The target is a DUF6465 family protein from Clostridium, possibly a single domain of it, and the binder is an antibody Fv. Nothing here is measured: every structure and outcome is computed.

Target sequence: MKSKICIQHDGKEVTSNQLLNMFREFWKQTGKKVKDVKNVNLYFVPSQNKCYWIASTFKGEEKGEFEV

Starting design: VH: QVQLVESGGGLVKPGGSLRLSCAASGFTFSSYKMTWIRQAPGQGLEWVSYINGDGDRTYYADSVKGRFTISRDNAKNSLFLQMNSLRVEDTAVYYCARVNDDGAMDVWGQGTTVTVSS VL: DIQMTQSPSSLSASVGDRVTITCRASQSVSIFLNWYQQKPGKAPKLLIYAASLLQSGVPSRFSGSGSGTDFTLTISSLQPEDFATYYCQQNYDTSSRTFGQGTRLEIK

A model of the two together, with the target as the first chain:
Amino acid sequence: MKSKICIQHDGKEVTSNQLLNMFREFWKQTGKKVKDVKNVNLYFVPSQNKCYWIASTFKGEEKGEFEV
Amino acid sequence: QVQLVESGGGLVKPGGSLRLSCAASGFTFSSYKMTWIRQAPGQGLEWVSYINGDGDRTYYADSVKGRFTISRDNAKNSLFLQMNSLRVEDTAVYYCARVNDDGAMDVWGQGTTVTVSS
Amino acid sequence: DIQMTQSPSSLSASVGDRVTITCRASQSVSIFLNWYQQKPGKAPKLLIYAASLLQSGVPSRFSGSGSGTDFTLTISSLQPEDFATYYCQQNYDTSSRTFGQGTRLEIK
């Protein structure tokens, strides 16, 4: 099954794939490789225009946020 | 049924040692981080220790560092807390808890009571 | 360690009241703040994770909000079974998972 999830809030739209790509770019800019991430949870808060995240890697868990 | 059952509590003199066990059932134990939390009589919850799924990363509250050792045996679905150099202030109910992917303690055991007294 | 301070330490309320409990962190914990409920003689129960997300099976009268250092747990219409002690807990710092000191909610 191919799917797309769109989130609309206050005339702004973002998709789940866009959030994932934003995480990947954020992660790479910290000097880390996306392949090292075993699991990532994304918590998008539309009213704040922020996405929070928990990433599991071989070194443990990391947490952060980025502007959407 | 997802379940955690603590055991090994008891009465011990200051300076003594005790080993707590937590038996897990109803879920894939090795996939979950685990933690110990304690509660002194009439007091709030205090985080004690944390271990990742593989058992190769452990963390401790400052109050127990160097005295307590958390470990797990994934083949036996068991979590342990070795408590050495016990003090009166270690008297508490000790809970084990499972930590889910959101970082929350979503399943707790019933607790086992440790009393450190002369 | 990140210190978690709850306010108030205790309060009395009547069934049907709207109740608000706050939690302040000594430094930012982002949204990584959980709320637990504990009744006397029982293990704690998870209510809310990631500041505002309701755990499965928890009634919708419970809600959470906040980010950074300031967080709120709200019970919109207090029920008899809600008289308990409530704890916030941060999971932002991997090396420490500190709890607030607790807020005891009693019947008025």

Residues are numbered sequentially along each chain. The antibody sits against the target's strands, with light-chain loops covering target Tyr43, Tyr52, Ile54 and Lys63, and heavy-chain loops reaching target Asn41, Tyr43, Lys59 and Glu61. Each mutant is made from and compared with the working design, the best so far.

Heavy-chain Asp101 and Asp102 in CDR-H3 hydrogen-bond to target Asn41, the first through its backbone, and Asp102 also bonds to target Tyr43. Light-chain Tyr92 rests against target Lys63. What would you expect heavy-chain Asp101 to Leu and Asp102 to Ile, with light-chain Tyr92 to Glu, to do to binding?

Prediction: Probably weaken it greatly. No reliable pose emerges. Ile cannot replace Asp102's side-chain hydrogen bonds, though any of the changes could be responsible.

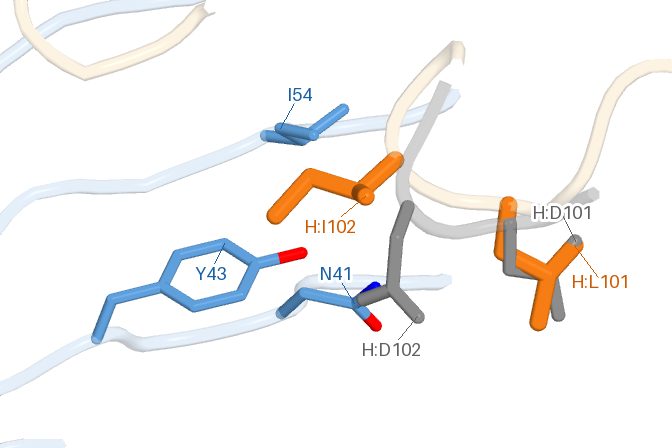
Heavy-chain Asp101 to Leu and Asp102 to Ile, overlaid on the earlier pose, with old side chains gray, new ones orange and target Asn41, Tyr43 and Ile54 blue. Dashes in these pictures mark polar contacts in a single prediction; a bond that most other predictions lack is treated as absent in the text.

Is binding worse or better with heavy-chain Asp102 to Trp alone, replacing that partner of target Asn41 and Tyr43?

Prediction: Far worse, with the binding mode uncertain. A bulky ring probably suits this polar spot poorly.

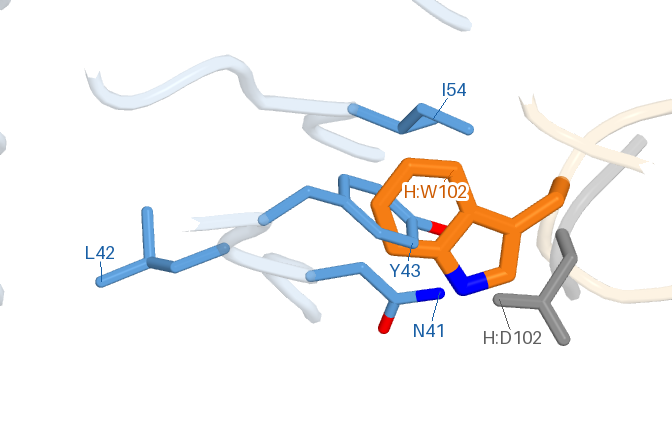
Heavy-chain Asp102 to Trp, overlaid on the earlier pose near target Asn41 and Tyr43.

Light-chain Ile31 in CDR-L1 lies against target Tyr43 and Tyr52. Would Ile31 to Val help or hurt the interaction?

Prediction: Hurt badly, leaving no trustworthy pose. Val is only one carbon smaller, which suggests that these rings need a close fit.

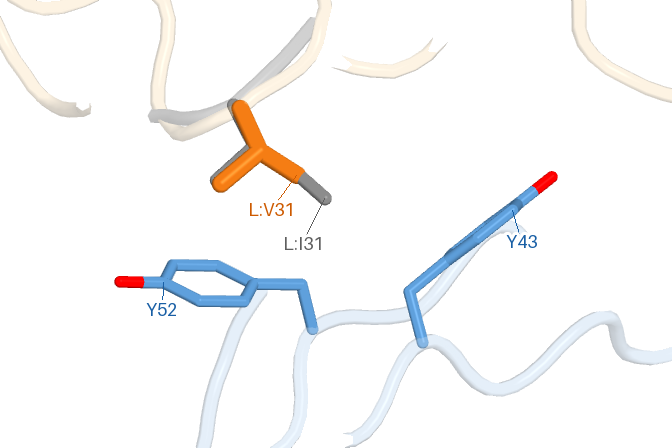
Light-chain Ile31 to Val beside target Tyr43 and Tyr52.

Heavy-chain Asp101 bonds to target Asn41, while in CDR-L2 light-chain Ala50 presses on target Tyr43 and Leu53 grazes it. Which way does affinity shift with heavy-chain Asp101 to Tyr plus light-chain Ala50 to Leu and Leu53 to Ser?

Prediction: Sharply downward, and the antibody cannot be placed with confidence. Leu50 might crowd the tyrosine, but its effect is not isolated.

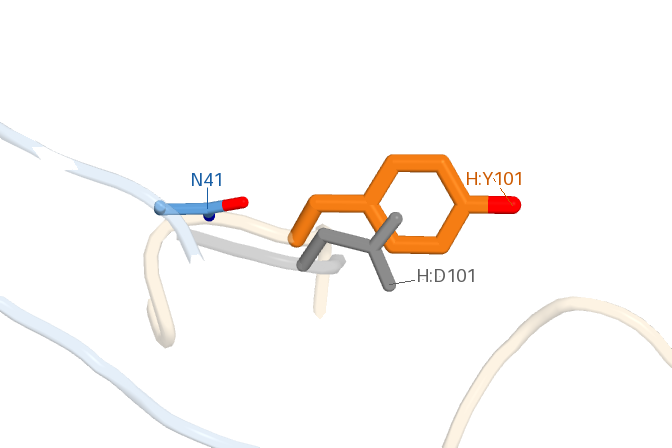
Heavy-chain Asp101 to Tyr near target Asn41.

Heavy-chain Arg57 in CDR-H2 bonds to the backbone of target Phe58 and Lys59 and leans on the latter. With Arg57 to Gln, would the complex be more or less stable?

Prediction: About equally stable, so the working design stays. Gln keeps only the Lys59 backbone bond. Elsewhere, heavy-chain Asp54 gains a salt bridge to target Lys38, and light-chain Tyr92 loses its packing on target Lys63. Arg seems dispensable here.

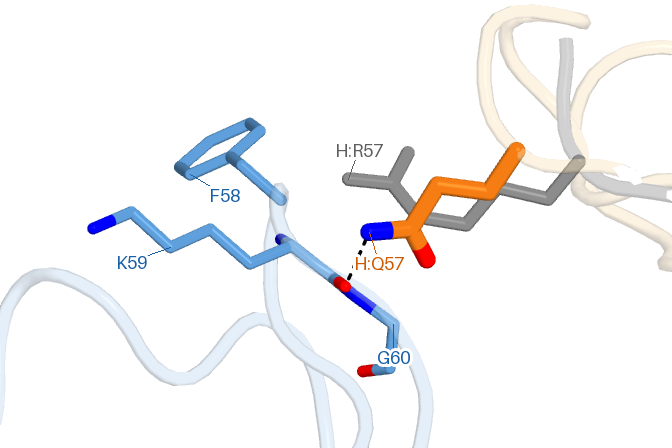
Heavy-chain Arg57 to Gln beside target Phe58, Lys59 and Gly60.

Heavy-chain Tyr50 in CDR-H2 just brushes target Glu61. Is there any binding benefit from Tyr50 to Arg?

Prediction: None. It is a liability, and the pose is doubtful. A nearby opposite charge is apparently not enough, and the old contact is too faint to explain the loss.

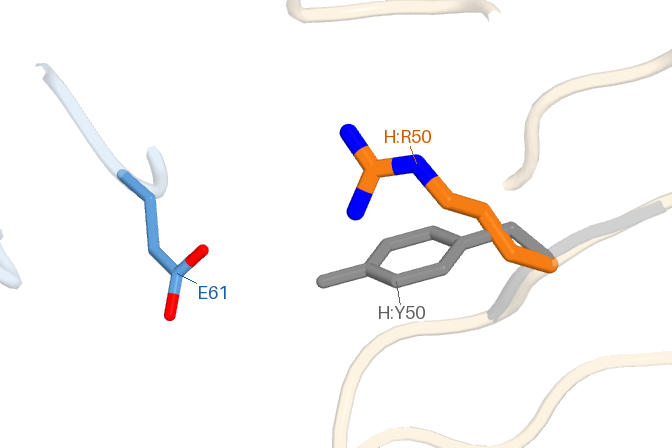
Heavy-chain Tyr50 to Arg, overlaid on the earlier pose near target Glu61.

Light-chain Ser30 in CDR-L1 hardly reaches target Tyr52, Gly64 and Glu65. What would you expect Ser30 to Trp to do to binding?

Prediction: Probably strengthen it, making this the working design. Trp covers all three and target Lys63, likely filling space that Ser leaves open. Heavy-chain Asp101 now bonds to and packs against target Asn39, and light-chain framework Ser67 bonds to helical target Gln48. Heavy-chain Arg57 loses its bond to target Phe58, and light-chain Tyr92 loosens from target Lys63.

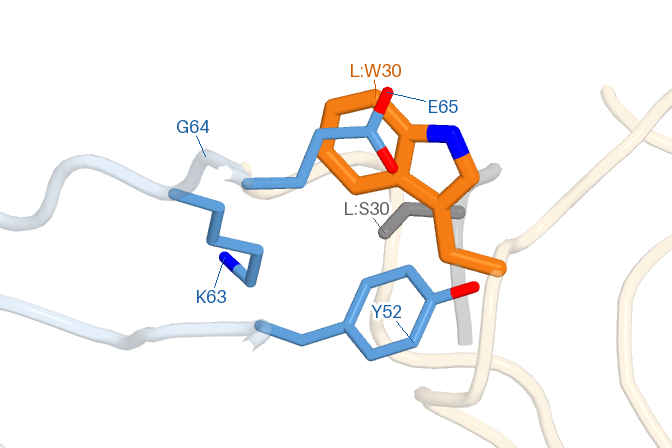
Light-chain Ser30 to Trp beside target Tyr52, Lys63, Gly64 and Glu65.

Heavy-chain Asp101 engages target Asn39 and Asn41, light-chain Ile31 meets target Tyr43 and Tyr52, and light-chain Tyr92 skims target Lys63. Is binding worse or better with heavy-chain Asp101 to Ser plus light-chain Ile31 to Trp and Tyr92 to Leu?

Prediction: Much worse, with no dependable pose. Blame cannot be assigned, but this and the Val result would fit position 31 needing Ile's particular shape.

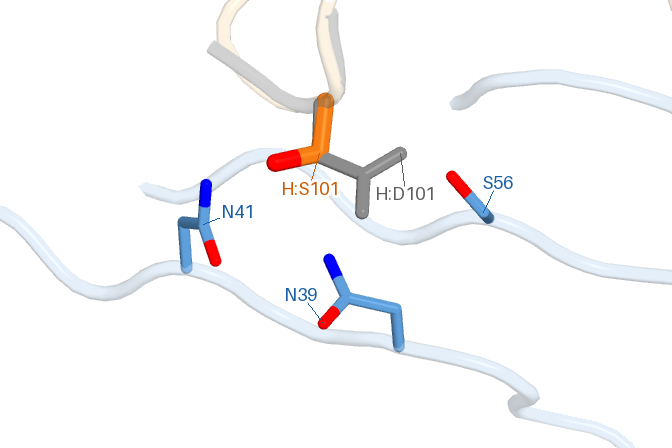
Heavy-chain Asp101 to Ser, overlaid on the earlier pose near target Asn39, Asn41 and Ser56.

Heavy-chain Lys33 in CDR-H1 forms a salt bridge with target Glu61, which heavy-chain Tyr50 brushes, and light-chain Leu53 now packs against target Tyr43. Would heavy-chain Lys33 to Asn and Tyr50 to Trp, with light-chain Leu53 to Val, help or hurt?

Prediction: Neither, really, and the mutant is set aside. Asn33 and Trp50 only graze target Glu61 and Gly60 respectively, Val53 has no lasting contact, and light-chain Trp30 slips off target Lys63. The salt bridge appears expendable in this combination.

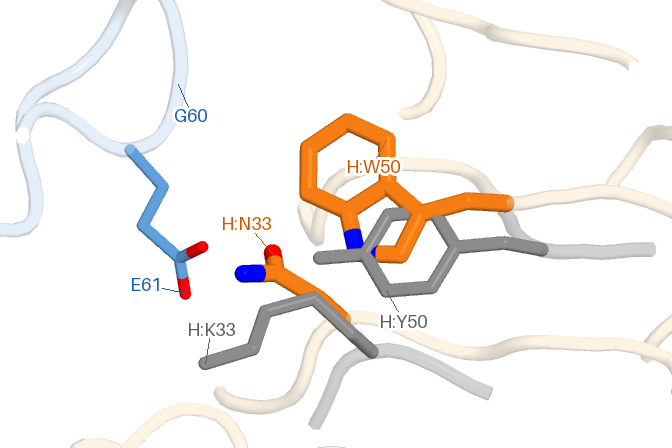
Heavy-chain Lys33 to Asn and Tyr50 to Trp near target Gly60 and Glu61.

Heavy-chain Asp102 bonds to target Asn41 and Tyr43. Light-chain Phe32 lies against target Tyr43, Ile54 and Lys63, and light-chain Thr94 bonds to that lysine. Which way does affinity move with heavy-chain Asp102 to Asn plus light-chain Phe32 to Trp and Thr94 to Gln?

Prediction: Steeply downward, without a credible pose. Losing Asp102's charge or enlarging the ring could each be costly, but the mutant does not separate them.

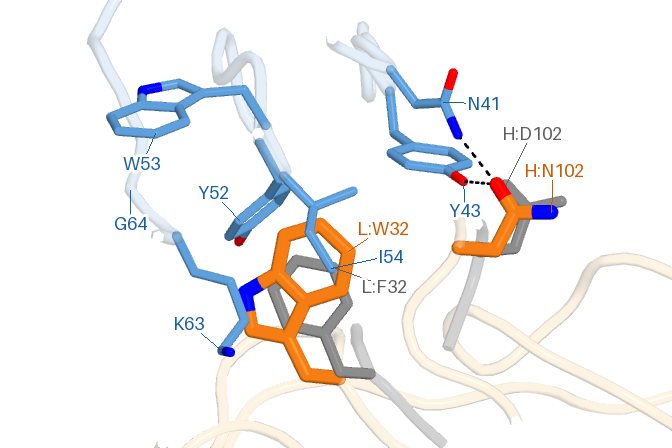
Light-chain Phe32 to Trp and heavy-chain Asp102 to Asn near target Asn41, Tyr43, Ile54 and Lys63.

Heavy-chain Asp101 touches target Asn39 and Asn41. With Asp101 to Tyr on its own, would the complex be more or less stable?

Prediction: Less stable. The backbone bond to Asn41 survives, but the Asn39 contacts disappear. A short polar side chain probably fits beside these asparagines better than a ring.

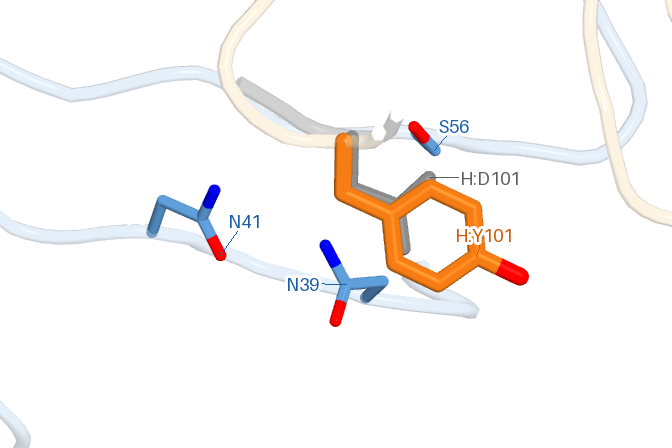
Heavy-chain Asp101 to Tyr near target Asn39, Asn41 and Ser56.

In the light chain, Trp30 covers target Tyr52 and Lys63 through Glu65, Ala50 meets target Tyr43, and Thr94 bonds to target Lys63. Is there any binding benefit from Trp30 to Gln, Ala50 to Glu and Thr94 to Asp?

Prediction: No benefit, no harm, and nothing is kept. Gln30 retains all of Trp's partners except Lys63, and Glu50 still meets Tyr43. Asp94 forms a salt bridge with Lys63 but sits near target Glu61, so attraction and repulsion may cancel. Heavy-chain Asp101 leaves target Asn39, and light-chain Phe32 leaves Tyr43.

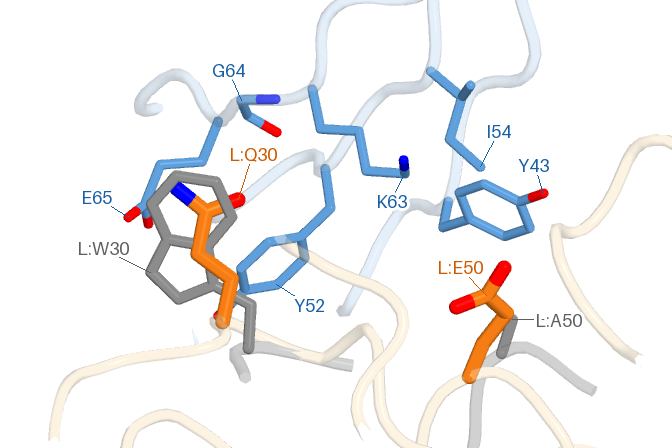
Light-chain Trp30 to Gln and Ala50 to Glu near target Tyr43, Tyr52, Gly64 and Glu65.

Heavy-chain Arg57 holds target Lys59, and light-chain Trp30 still spans target Tyr52 and Lys63 through Glu65. What would you expect heavy-chain Arg57 to Ser with light-chain Trp30 to Gln to do to binding?

Prediction: Probably strengthen it, and both changes enter the working design. Gln30 packs against Tyr52, Gly64 and Glu65, suggesting that reach matters more than a ring. Ser57 has no stable contact, and heavy-chain Asp101 lets go of target Asn39. These contacts do not explain the gain.

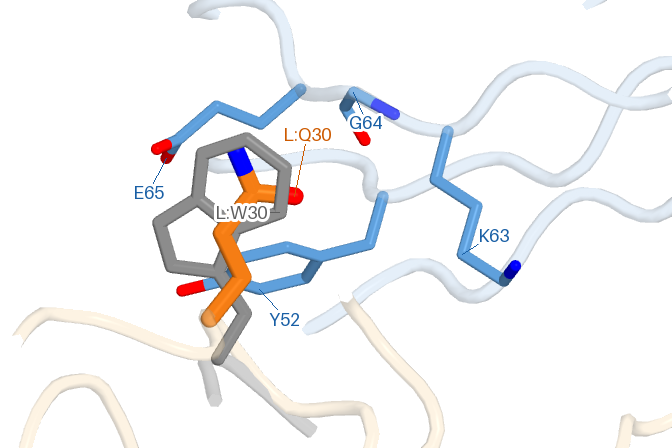
Light-chain Trp30 to Gln beside target Tyr52, Lys63, Gly64 and Glu65.

Light-chain Leu53 rests on target Tyr43. In CDR-L3, the backbone of light-chain Asn91 bonds to target Lys63, and Thr94 also bonds to it. Is binding worse or better with Leu53 to Met, Asn91 to Glu and Thr94 to Val?

Prediction: Worse. Glu91 keeps the backbone bond and adds a salt bridge to Lys63, but Met53 drifts from the target and Val94 only skims Lys63 and target Glu61. Those losses may outweigh the new charge pair.

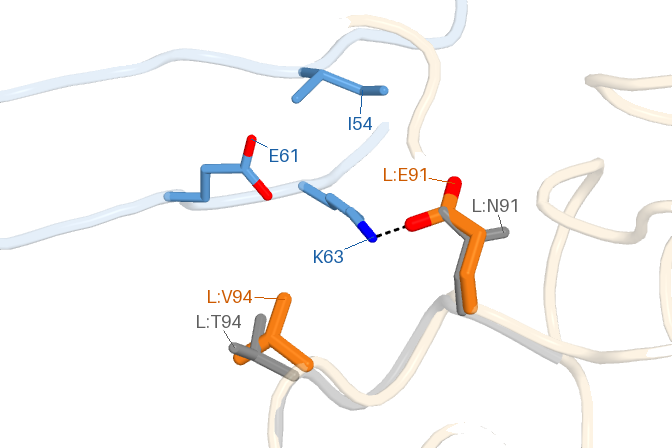
Light-chain Asn91 to Glu and Thr94 to Val near target Ile54, Glu61 and Lys63.

Heavy-chain Val99 and Gly103 in CDR-H3 have no regular target contact, while light-chain Asn91 has its backbone bond to target Lys63. Would heavy-chain Val99 to Thr and Gly103 to Asn, with light-chain Asn91 to Asp, help or hurt the interaction?

Prediction: Help, and all three are carried forward. Asp91 adds a salt bridge to Lys63 while keeping the backbone bond, Asn103 hydrogen-bonds to target Glu61, and Thr99 stays clear. Satisfying both neighboring charges plausibly helps, though no single change can be credited.

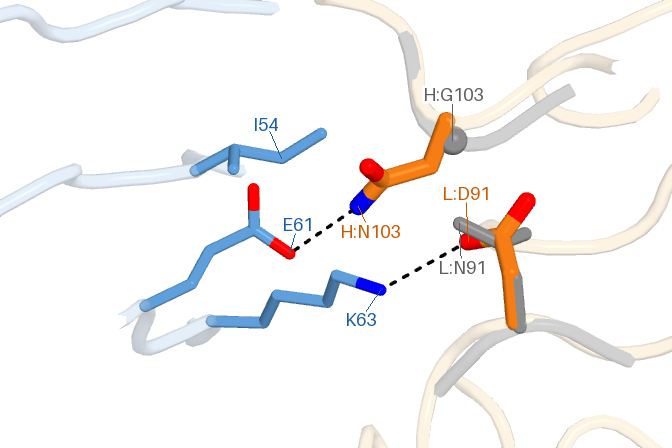
Light-chain Asn91 to Asp and heavy-chain Gly103 to Asn near target Ile54, Glu61 and Lys63.

Heavy-chain Asn52 and Gly53 in CDR-H2 make no sustained contact with the target. Which way do Asn52 to Val and Gly53 to Lys shift affinity?

Prediction: Neither way, so the working design stands. The new side chains also miss the target, which probably explains the indifference.

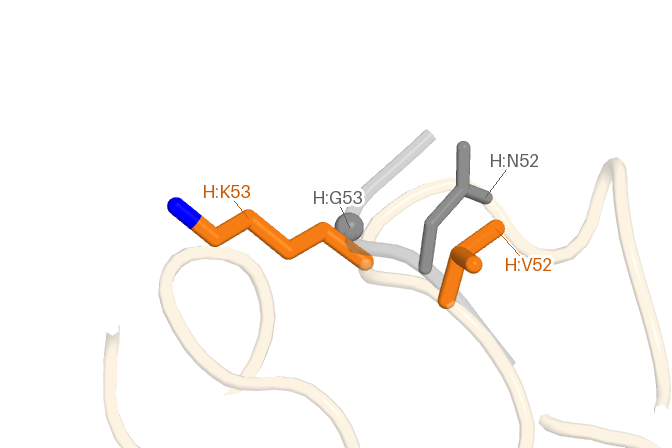
Heavy-chain Asn52 to Val and Gly53 to Lys, with no target residue close enough to draw.

Light-chain Tyr92 in CDR-L3 only skims target Lys63. With Tyr92 to Ala, would the complex be more or less stable?

Prediction: Less stable. Ala still grazes Lys63, but light-chain Gln30 loses its packing on target Glu65. The ring may support the neighboring loop.

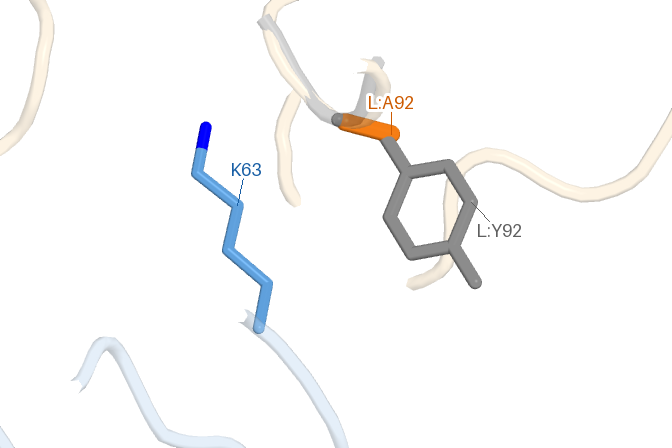
Light-chain Tyr92 to Ala beside target Lys63.

Light-chain Arg97 in CDR-L3 forms a salt bridge with target Glu61 but lies near the like charge of target Lys63. Heavy-chain Asn52 and Gly53 remain out of contact. Is there any binding benefit from light-chain Arg97 to Leu with heavy-chain Asn52 to Val and Gly53 to Lys?

Prediction: Yes, an expected benefit, and all three are kept. None of the new residues steadily touches the target. Heavy-chain Asn103 gains a bond to Lys63 and light-chain Thr94 packs against it, while heavy-chain Asp102 loses its bond to target Asn41. Since the heavy-chain pair alone is neutral, Leu97 likely makes the difference, perhaps by relieving repulsion at Lys63.

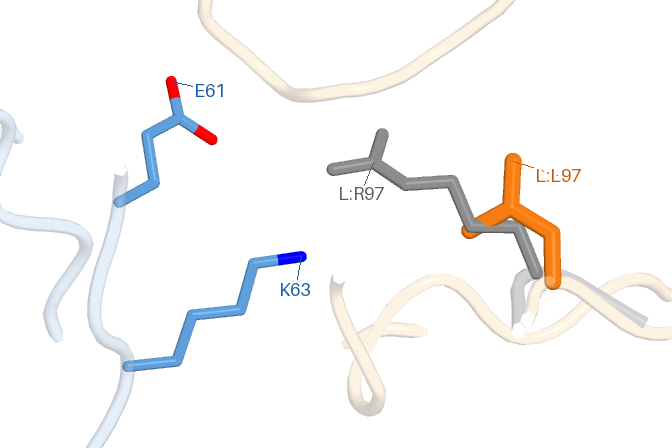
Light-chain Arg97 to Leu near target Glu61 and Lys63.

This mutant is the best overall, predicted to bind far better than the start through a confidently modelled interface. It carries heavy-chain Val52, Lys53, Ser57, Thr99 and Asn103, and light-chain Gln30, Asp91 and Leu97.

Final design: VH: QVQLVESGGGLVKPGGSLRLSCAASGFTFSSYKMTWIRQAPGQGLEWVSYIVKDGDSTYYADSVKGRFTISRDNAKNSLFLQMNSLRVEDTAVYYCARTNDDNAMDVWGQGTTVTVSS VL: DIQMTQSPSSLSASVGDRVTITCRASQSVQIFLNWYQQKPGKAPKLLIYAASLLQSGVPSRFSGSGSGTDFTLTISSLQPEDFATYYCQQDYDTSSLTFGQGTRLEIK

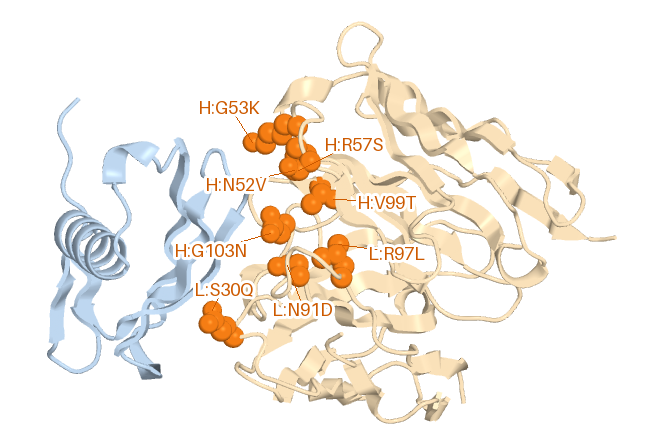
The final complex, with the target pale blue, the binder pale orange and side chains that differ from the start as orange spheres.

The predictions favor close packing on the target's strands. Light-chain Ile31 fits against target Tyr43 and Tyr52, and light-chain Phe32 against target Ile54 and Lys63. Light-chain position 30 needs more reach than Ser, such as Gln or Trp, to cover target Tyr52, Gly64 and Glu65, and light-chain position 92 prefers Tyr to Ala. Beside target Asn41 and Tyr43, the short, acidic heavy-chain Asp101 and Asp102 are favored.

Around target Lys63 and Glu61, the favored combination is acidic light-chain Asp91, polar heavy-chain Asn103 and uncharged light-chain Leu97. The predictions argue against trimming light-chain Ile31, putting aromatic rings at heavy-chain 101 or 102, placing Arg at heavy-chain 50, and bringing positive charge close to target Lys63, even when it offers a salt bridge to target Glu61.